User: The target is a eukaryotic subunit of the SCF E3 ubiquitin ligase complex.

Target sequence: MSEGTLQKVSLQSNDGNAIEVDRAVACRSRLIKDLISDLGEDMVASTPIPIPNVTEAVLRKVLEWCEHHRNDPTQTNDEDTENRKKTTDIDEWDQKFMQVDQEMLFEIILASNYLDIKPLLDVGCKTVANMIKGKSPEEIRKTFNITNDFTPEEEEQIRRENEWAEDR

Starting nanobody, numbered sequentially: QLQLVETGGGLVKPGGSLRLSCVVSGFTAEYYLNAWVRQAPGKELEWVSDIFNIGGRTYYADSVKGRFTISTDNAKNTLYLQMSSLKPEDTAVYYCARANFTRGNWSVYWGQGTQVTVSS

Predicted complex (target, then binder):
Amino acid sequence: MSEGTLQKVSLQSNDGNAIEVDRAVACRSRLIKDLISDLGEDMVASTPIPIPNVTEAVLRKVLEWCEHHRNDPTQTNDEDTENRKKTTDIDEWDQKFMQVDQEMLFEIILASNYLDIKPLLDVGCKTVANMIKGKSPEEIRKTFNITNDFTPEEEEQIRRENEWAEDR
Amino acid sequence: QLQLVETGGGLVKPGGSLRLSCVVSGFTAEYYLNAWVRQAPGKELEWVSDIFNIGGRTYYADSVKGRFTISTDNAKNTLYLQMSSLKPEDTAVYYCARANFTRGNWSVYWGQGTQVTVSS
């Protein structure tokens, strides 16, 4: 019984300083929770947990979310419940949290998938879904601030194809 | 650059089933989502479902959850929508969409649509 002894863990991003964080916050990640269980608290207390493929900036954003949600209920039967009840509704705090540039939104989605933080992955994916709902191709470009890589001819063809589909 | 072609629409009786396909041709980004969107006669576009290739996460509108299943076959670059327990309210033109993610650039492509009619 060692659960009550370890209070902090250190997480090492791929490009920066290690981040010290409460165990309860870090364990919103199933990946980190399982690593602590498998390696044991003594090993984790003495050695930063490497988090490859996640930059410090992204890791700090993810941990901000985990801190706010540190007391959320633990989900059981997640896949059955998620499949039956998933909509794109997002609470107000999570909506504000996702007011980031599109590169950061993408990085949060990747990191939440890697770290197995299913509720955060869901919020990220819902944010993207809400950005495309009911929008013309031109509105989607403005919303995502997409650099236009198409030639004028390609843009015209795309506009024609989608204008027909959306013009009612 | 990217083209999407929907197939599988048709006439079906209430309670029936239908499987829509969307073949995506052209460049495929490493990360993307696929979506189904529908438009009933005289109605606004209604998002139906999407699936991310990251983590395989799926999301559904309230109106279709439990009845529709979105899936992909990445080897064939094909998106599917399995529709069951169909209702007259599901009558619409169904469009597929692909949003490709690249660093600093999101590209969204739409298909031309396939008609689904649910009627006695």

Model: Every structure described here, and every gain, loss or lack of change, is computed rather than measured.

User: What does Thr58Ser/Ser107Arg/Tyr109Phe do to the binder?

Model: Thr58 is in CDR2 and the other two are in CDR3. Their contacts are unknown, because the starting design has no reliable placement on the target. The modelled interaction stays about the same, and the mutant's placement is also uncertain.

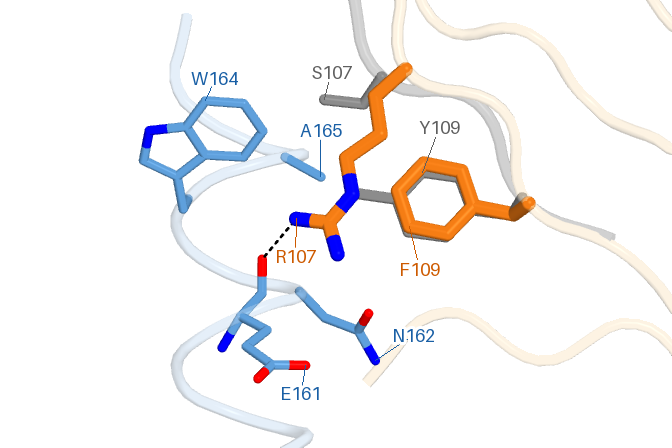
Ser107Arg/Tyr109Phe near target Glu161, Asn162 and Trp164, with the old binder overlaid on the new pose, old side chains gray, new ones orange and target residues blue. In every panel, a dashed line is a polar contact in that particular model; the discussion ignores those that don't recur across predictions.

User: What about Gly55Ser/Phe101Leu/Trp106Tyr?

Model: This adds a side chain in CDR2 and shrinks two CDR3 aromatics. The modelled interaction gets weaker than the start's. Lost hydrophobic surface may be the cause, but there is no dependable pose to check.

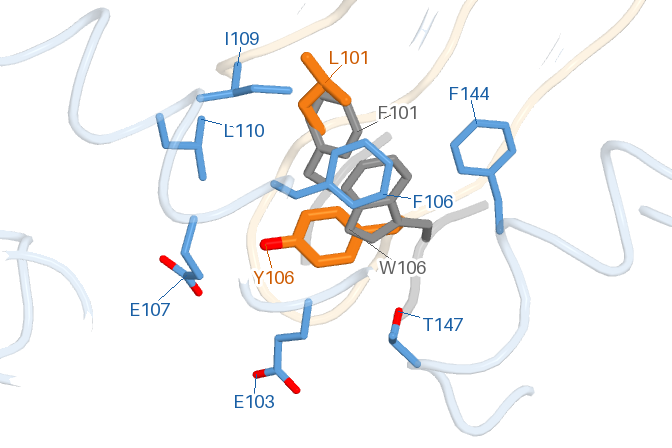
Trp106Tyr/Phe101Leu with target Phe106, Ile109, Leu110 and Phe144.

User: And Phe52Met/Arg57Tyr/Arg103Lys?

Model: CDR2 loses one ring and gains another in place of a charge, while CDR3 keeps its positive charge. The modelled interaction is essentially unchanged, and the pose remains unresolved.

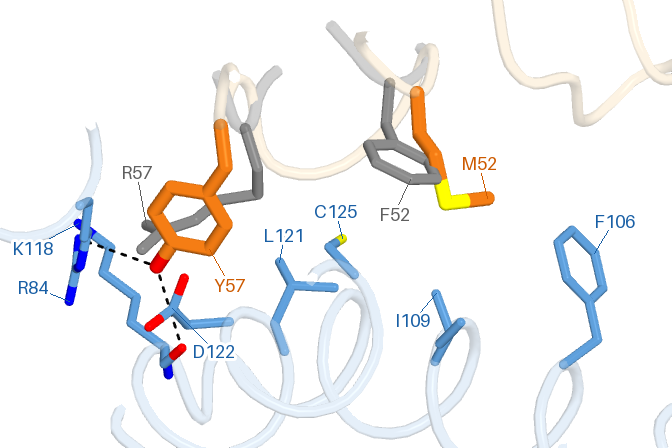
Arg57Tyr/Phe52Met with target Phe106, Leu121, Asp122 and Cys125.

User: How does Arg57Ser/Thr58Ile fare?

Model: In CDR2, a long charged side chain becomes short and polar, and its neighbour turns hydrophobic. This makes little difference to the modelled interaction, and no contacts can be assigned.

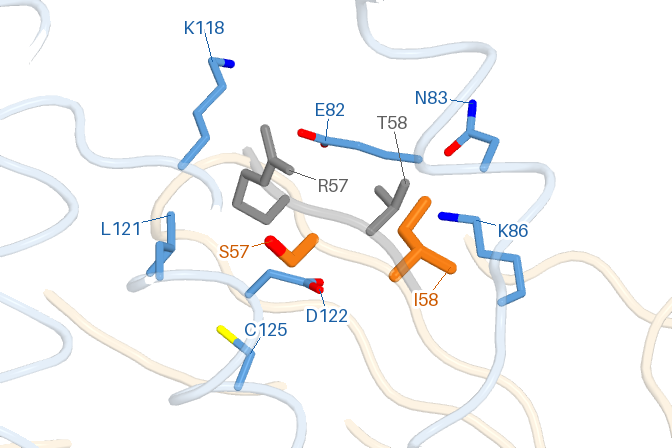
Arg57Ser/Thr58Ile with target Asn83, Lys86 and Asp122.

User: What happens with Ile54Val/Asn105Ile?

Model: The first edit trims a carbon in CDR2, and the second replaces a CDR3 amide with a hydrocarbon. The result is a weaker modelled interaction, with no trustworthy contacts to explain it.

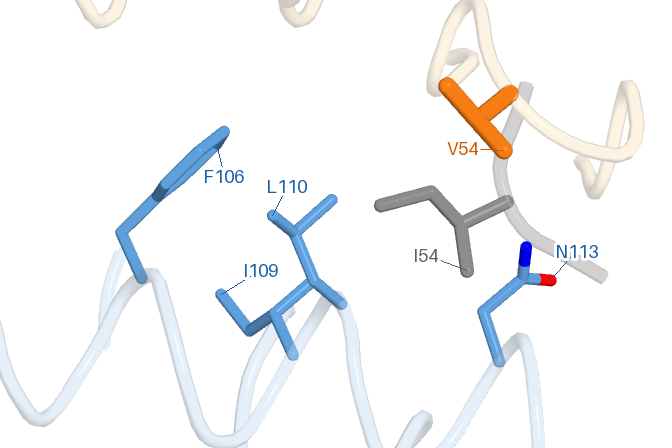
Ile54Val with target Phe106, Ile109, Leu110 and Asn113.

User: And with Tyr59Val/Gly104Ala?

Model: CDR2 gives up an aromatic ring and CDR3 gains a methyl group. The modelled interaction holds roughly level, again without a settled pose.

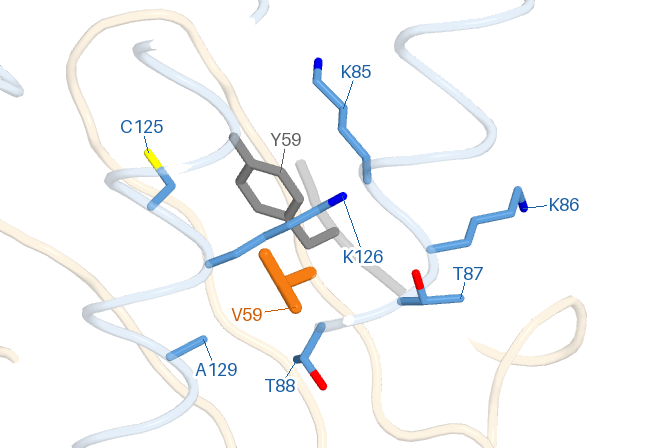
Tyr59Val with target Lys86, Thr88, Cys125 and Lys126.

User: What does Ile54Val/Arg103Pro do?

Model: The same CDR2 trim now comes with a proline, which restricts the CDR3 backbone. The modelled interaction weakens. Both mutants carrying Val54 lose ground, hinting that isoleucine suits the position better, though neither isolates that edit.

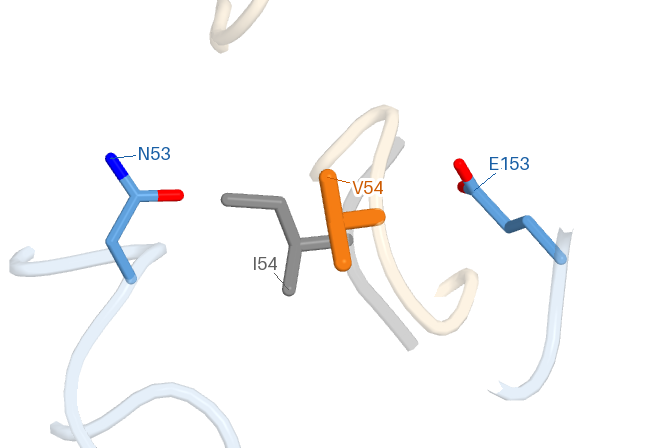
Ile54Val near target Asn53 and Glu153, with the old binder overlaid on the new pose.

User: How about Asp50Tyr/Thr58Pro/Phe101Glu?

Model: CDR2 receives a bulky ring and a proline, and a CDR3 ring becomes an acid. Here the modelled interaction comes out weaker. Any of these edits could be responsible, and the pose is too uncertain to tell. The start remains the best design so far.

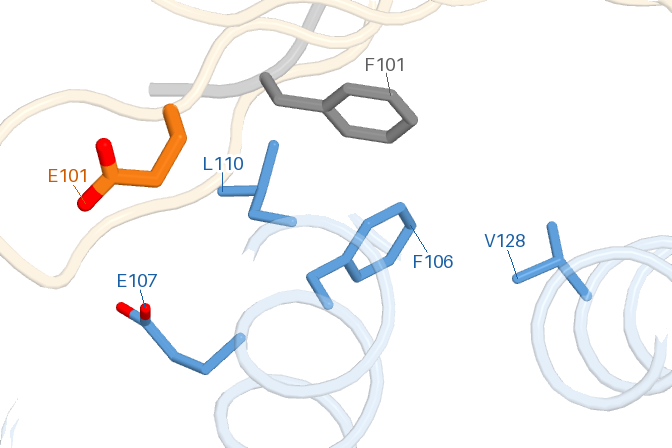
Phe101Glu with target Phe106, Glu107, Leu110 and Val128.

User: And Arg57Trp/Trp106Tyr?

Model: A large aromatic replaces the CDR2 arginine, and the CDR3 tryptophan becomes a smaller ring. Together they weaken the modelled interaction, with no reliable pose. Tyr106 also appears in an earlier losing mutant, so the larger ring may matter.

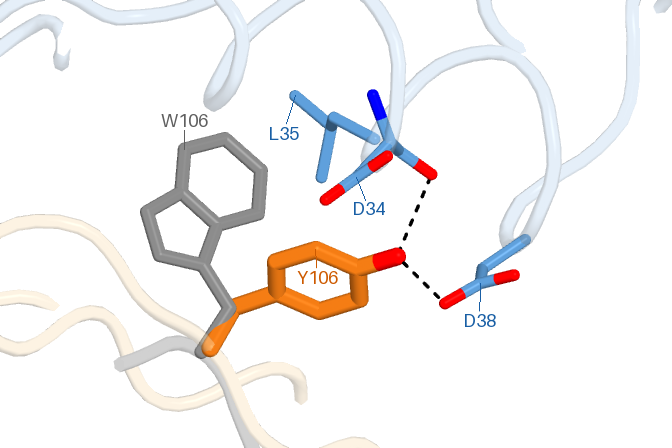
Trp106Tyr near target Asp34, Leu35 and Asp38, with the old binder overlaid on the new pose.

User: What comes of Arg103Pro/Gly104Ser?

Model: These replace a charged residue and a flexible glycine in CDR3, neither with known contacts. The modelled interaction gets far stronger, and this becomes the best design so far, with both edits carried forward.

The binder now has a credible pose, yet its Pro103 only grazes target Glu103 and Phe106, and its Ser104 makes no lasting contact. The benefit may therefore come from restraining the loop in a useful shape. Neither edit earns the credit alone: Pro103 lost ground when paired with Val54, and Ser104 has not appeared separately.

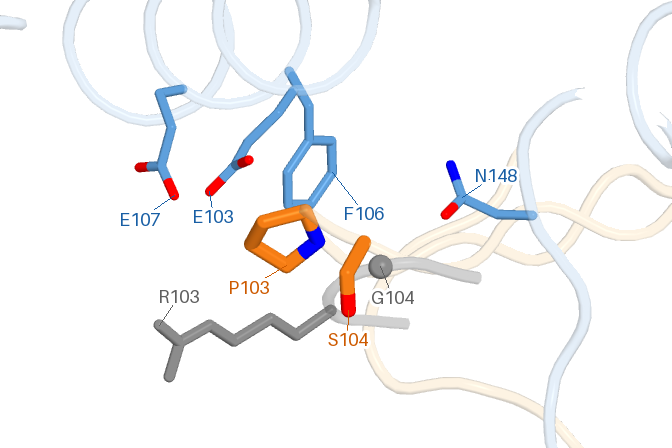
Arg103Pro/Gly104Ser near target Glu103, Phe106 and Glu107, with the old binder overlaid on the new pose.

User: On that design, what does Asp50Gln/Trp106Val do?

Model: Binder Asp50 in CDR2 brushes target Ala129 and Ile132, while Trp106 in CDR3 rests against target Gln102, Leu105, Val128 and Phe144. The modelled interaction becomes far weaker, and the defined pose is lost. Valine probably cannot span the mostly hydrophobic patch that tryptophan covers, although Gln50 may contribute.

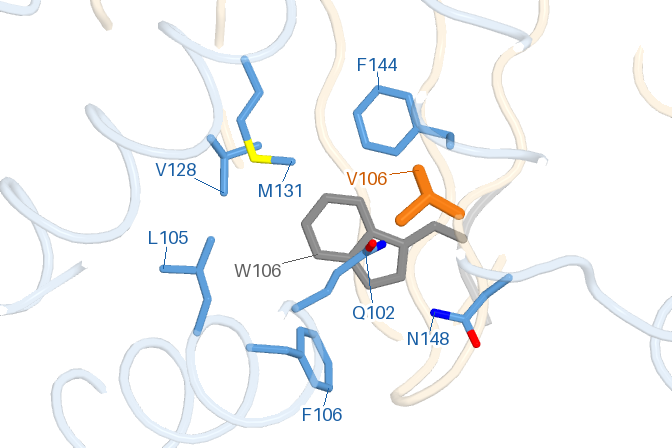
Trp106Val near target Gln102, Leu105, Val128 and Phe144, with the mutant overlaid on the earlier design's pose.

User: What about Arg57Val/Asn105Lys?

Model: Binder Arg57 forms a salt bridge with target Asp122 and lies against Leu121 and Cys125, though near the like charge of target Lys86. Binder Asn105 just reaches target Phe150. This mutant has a much weaker modelled interaction and cannot be placed reliably. Losing the salt bridge and the arginine's reach is a plausible cause, but the added lysine could also hurt.

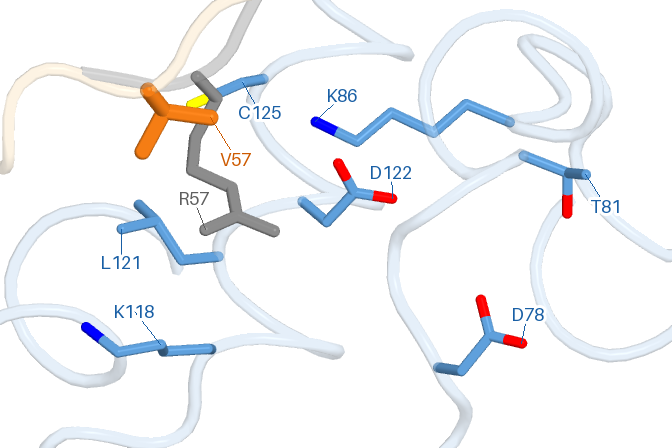
Arg57Val with target Lys86, Leu121, Asp122 and Cys125.

User: And Ala29Gly/Arg57Ser/Thr58Ile?

Model: Binder Ala29 in CDR1 has no consistent contact, Arg57 has the partners just described, and Thr58 lightly touches target Lys86. The modelled interaction gets weaker, so these edits are dropped.

The pose shifts, with binder Ser57 retaining only target Cys125 and binder Ile58 still skimming target Lys86. The missing contacts with target Asp122 and Leu121 probably matter. The same CDR2 pair is neutral in the starting design, perhaps because arginine helps only once the binder is seated.

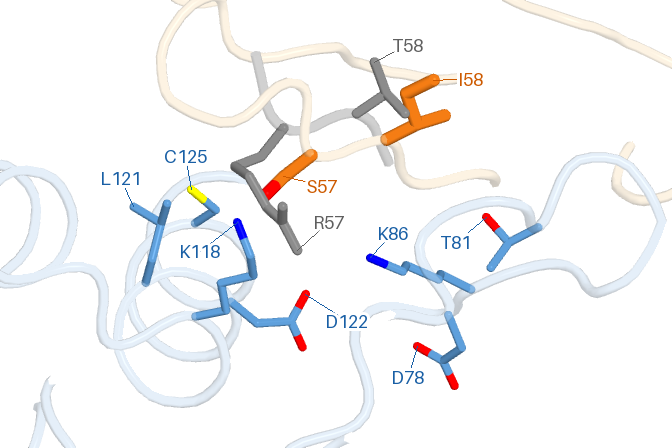
Arg57Ser/Thr58Ile with target Lys86, Leu121, Asp122 and Cys125.

User: How does Ala29Ser/Tyr59Phe/Thr102Ser fare?

Model: Binder Tyr59 in CDR2 lies against target Lys86, Thr88, Asp122, Cys125 and Lys126, and hydrogen bonds to that aspartate. Thr102 in CDR3 grazes target Phe106, and binder Ala29 has no regular partner. The modelled interaction grows much stronger, making this the best design so far, and all three edits are kept.

Binder Phe59 loses the hydrogen bond but keeps those neighbours and adds target Thr87, while both serines engage as little as their predecessors. The pose also shifts. Binder Asp50 gains a salt bridge to target Lys133, and binder Phe52 and Arg57 reach target Ala129 and Lys118, respectively. In exchange, binder Leu45, Trp47 and Val108 leave target Ser136, Thr88 and Ile140. Removing the hydroxyl may let the binder settle more favorably, but the serines could also act through loop shape.

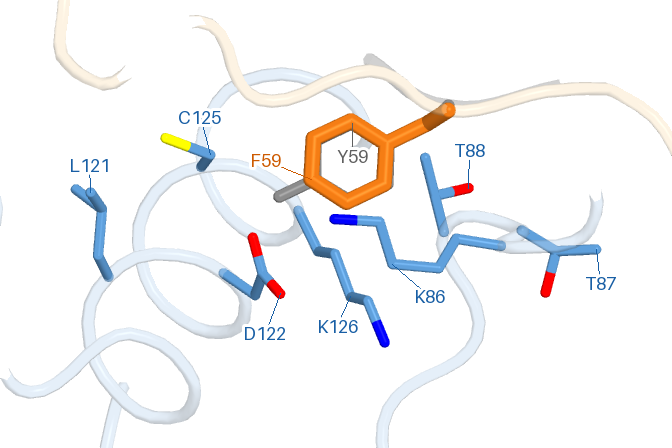
Tyr59Phe with target Lys86, Thr87, Thr88, Asp122, Cys125 and Lys126.

User: What does Phe27Tyr/Pro103Leu/Asn105Asp do?

Model: Binder Pro103 now sits against target Glu103 and Phe106, while Phe27 in CDR1 and Asn105 in CDR3 have no persistent contacts. The modelled interaction turns out weaker.

The pose moves, although binder Leu103 meets the same partners and the other two positions still have none. The contacts at these positions do not explain the loss, which may reflect a looser backbone or the added negative charge.

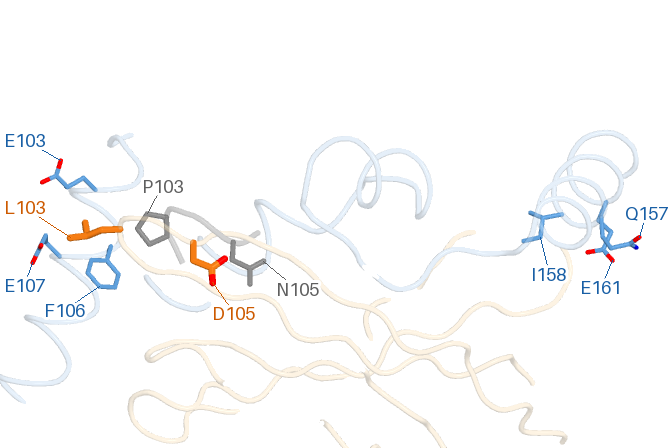
Pro103Leu/Asn105Asp with target Glu103, Phe106, Gln157 and Glu161.

User: Which design ranks highest overall?

Model: It is the one carrying Ala29Ser/Tyr59Phe/Thr102Ser/Arg103Pro/Gly104Ser. Its modelled interaction is far stronger than the start's, and its interface is predicted with confidence.

Final sequence: QLQLVETGGGLVKPGGSLRLSCVVSGFTSEYYLNAWVRQAPGKELEWVSDIFNIGGRTFYADSVKGRFTISTDNAKNTLYLQMSSLKPEDTAVYYCARANFSPSNWSVYWGQGTQVTVSS

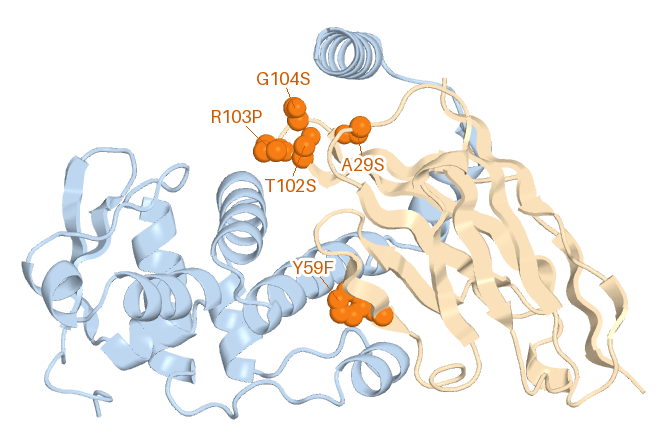
The whole final complex, with the target pale blue, the binder pale orange and side chains that differ from the start as orange spheres.

User: What does this target want from a binder?

Model: The predictions favor large hydrophobic side chains against the target's helices. Binder Trp106 covers target Val128 and Met131 and hydrogen bonds to target Gln102. Binder Tyr31, Ile54 and Phe101 share the patch around target Phe106, Ile109 and Leu110, while binder Phe52 meets target Cys125, Val128 and Ala129. The framework takes part too, with Trp47 on target Ile132 and Lys133, and Trp110 on target Ile140 and Phe144.

Around this core, they favor complementary charges: binder Arg57 pairs with target Glu79 and Asp122, and binder Asp50 with target Lys133. Binder Phe59 lies between the target's Lys86 to Thr88 loop and a helix, and binder Thr58, Tyr60 and Gly66 hydrogen bond to the nearby target backbone. In CDR3, Pro103 with Ser104 is preferred, probably for loop shape.

Because the edits come in groups, advice on single positions is an inference. With that caution, the predictions favor keeping Pro103 beside Ser104, and argue against shrinking binder Ile54, Phe101 or Trp106, or removing the charges of binder Asp50 and Arg57.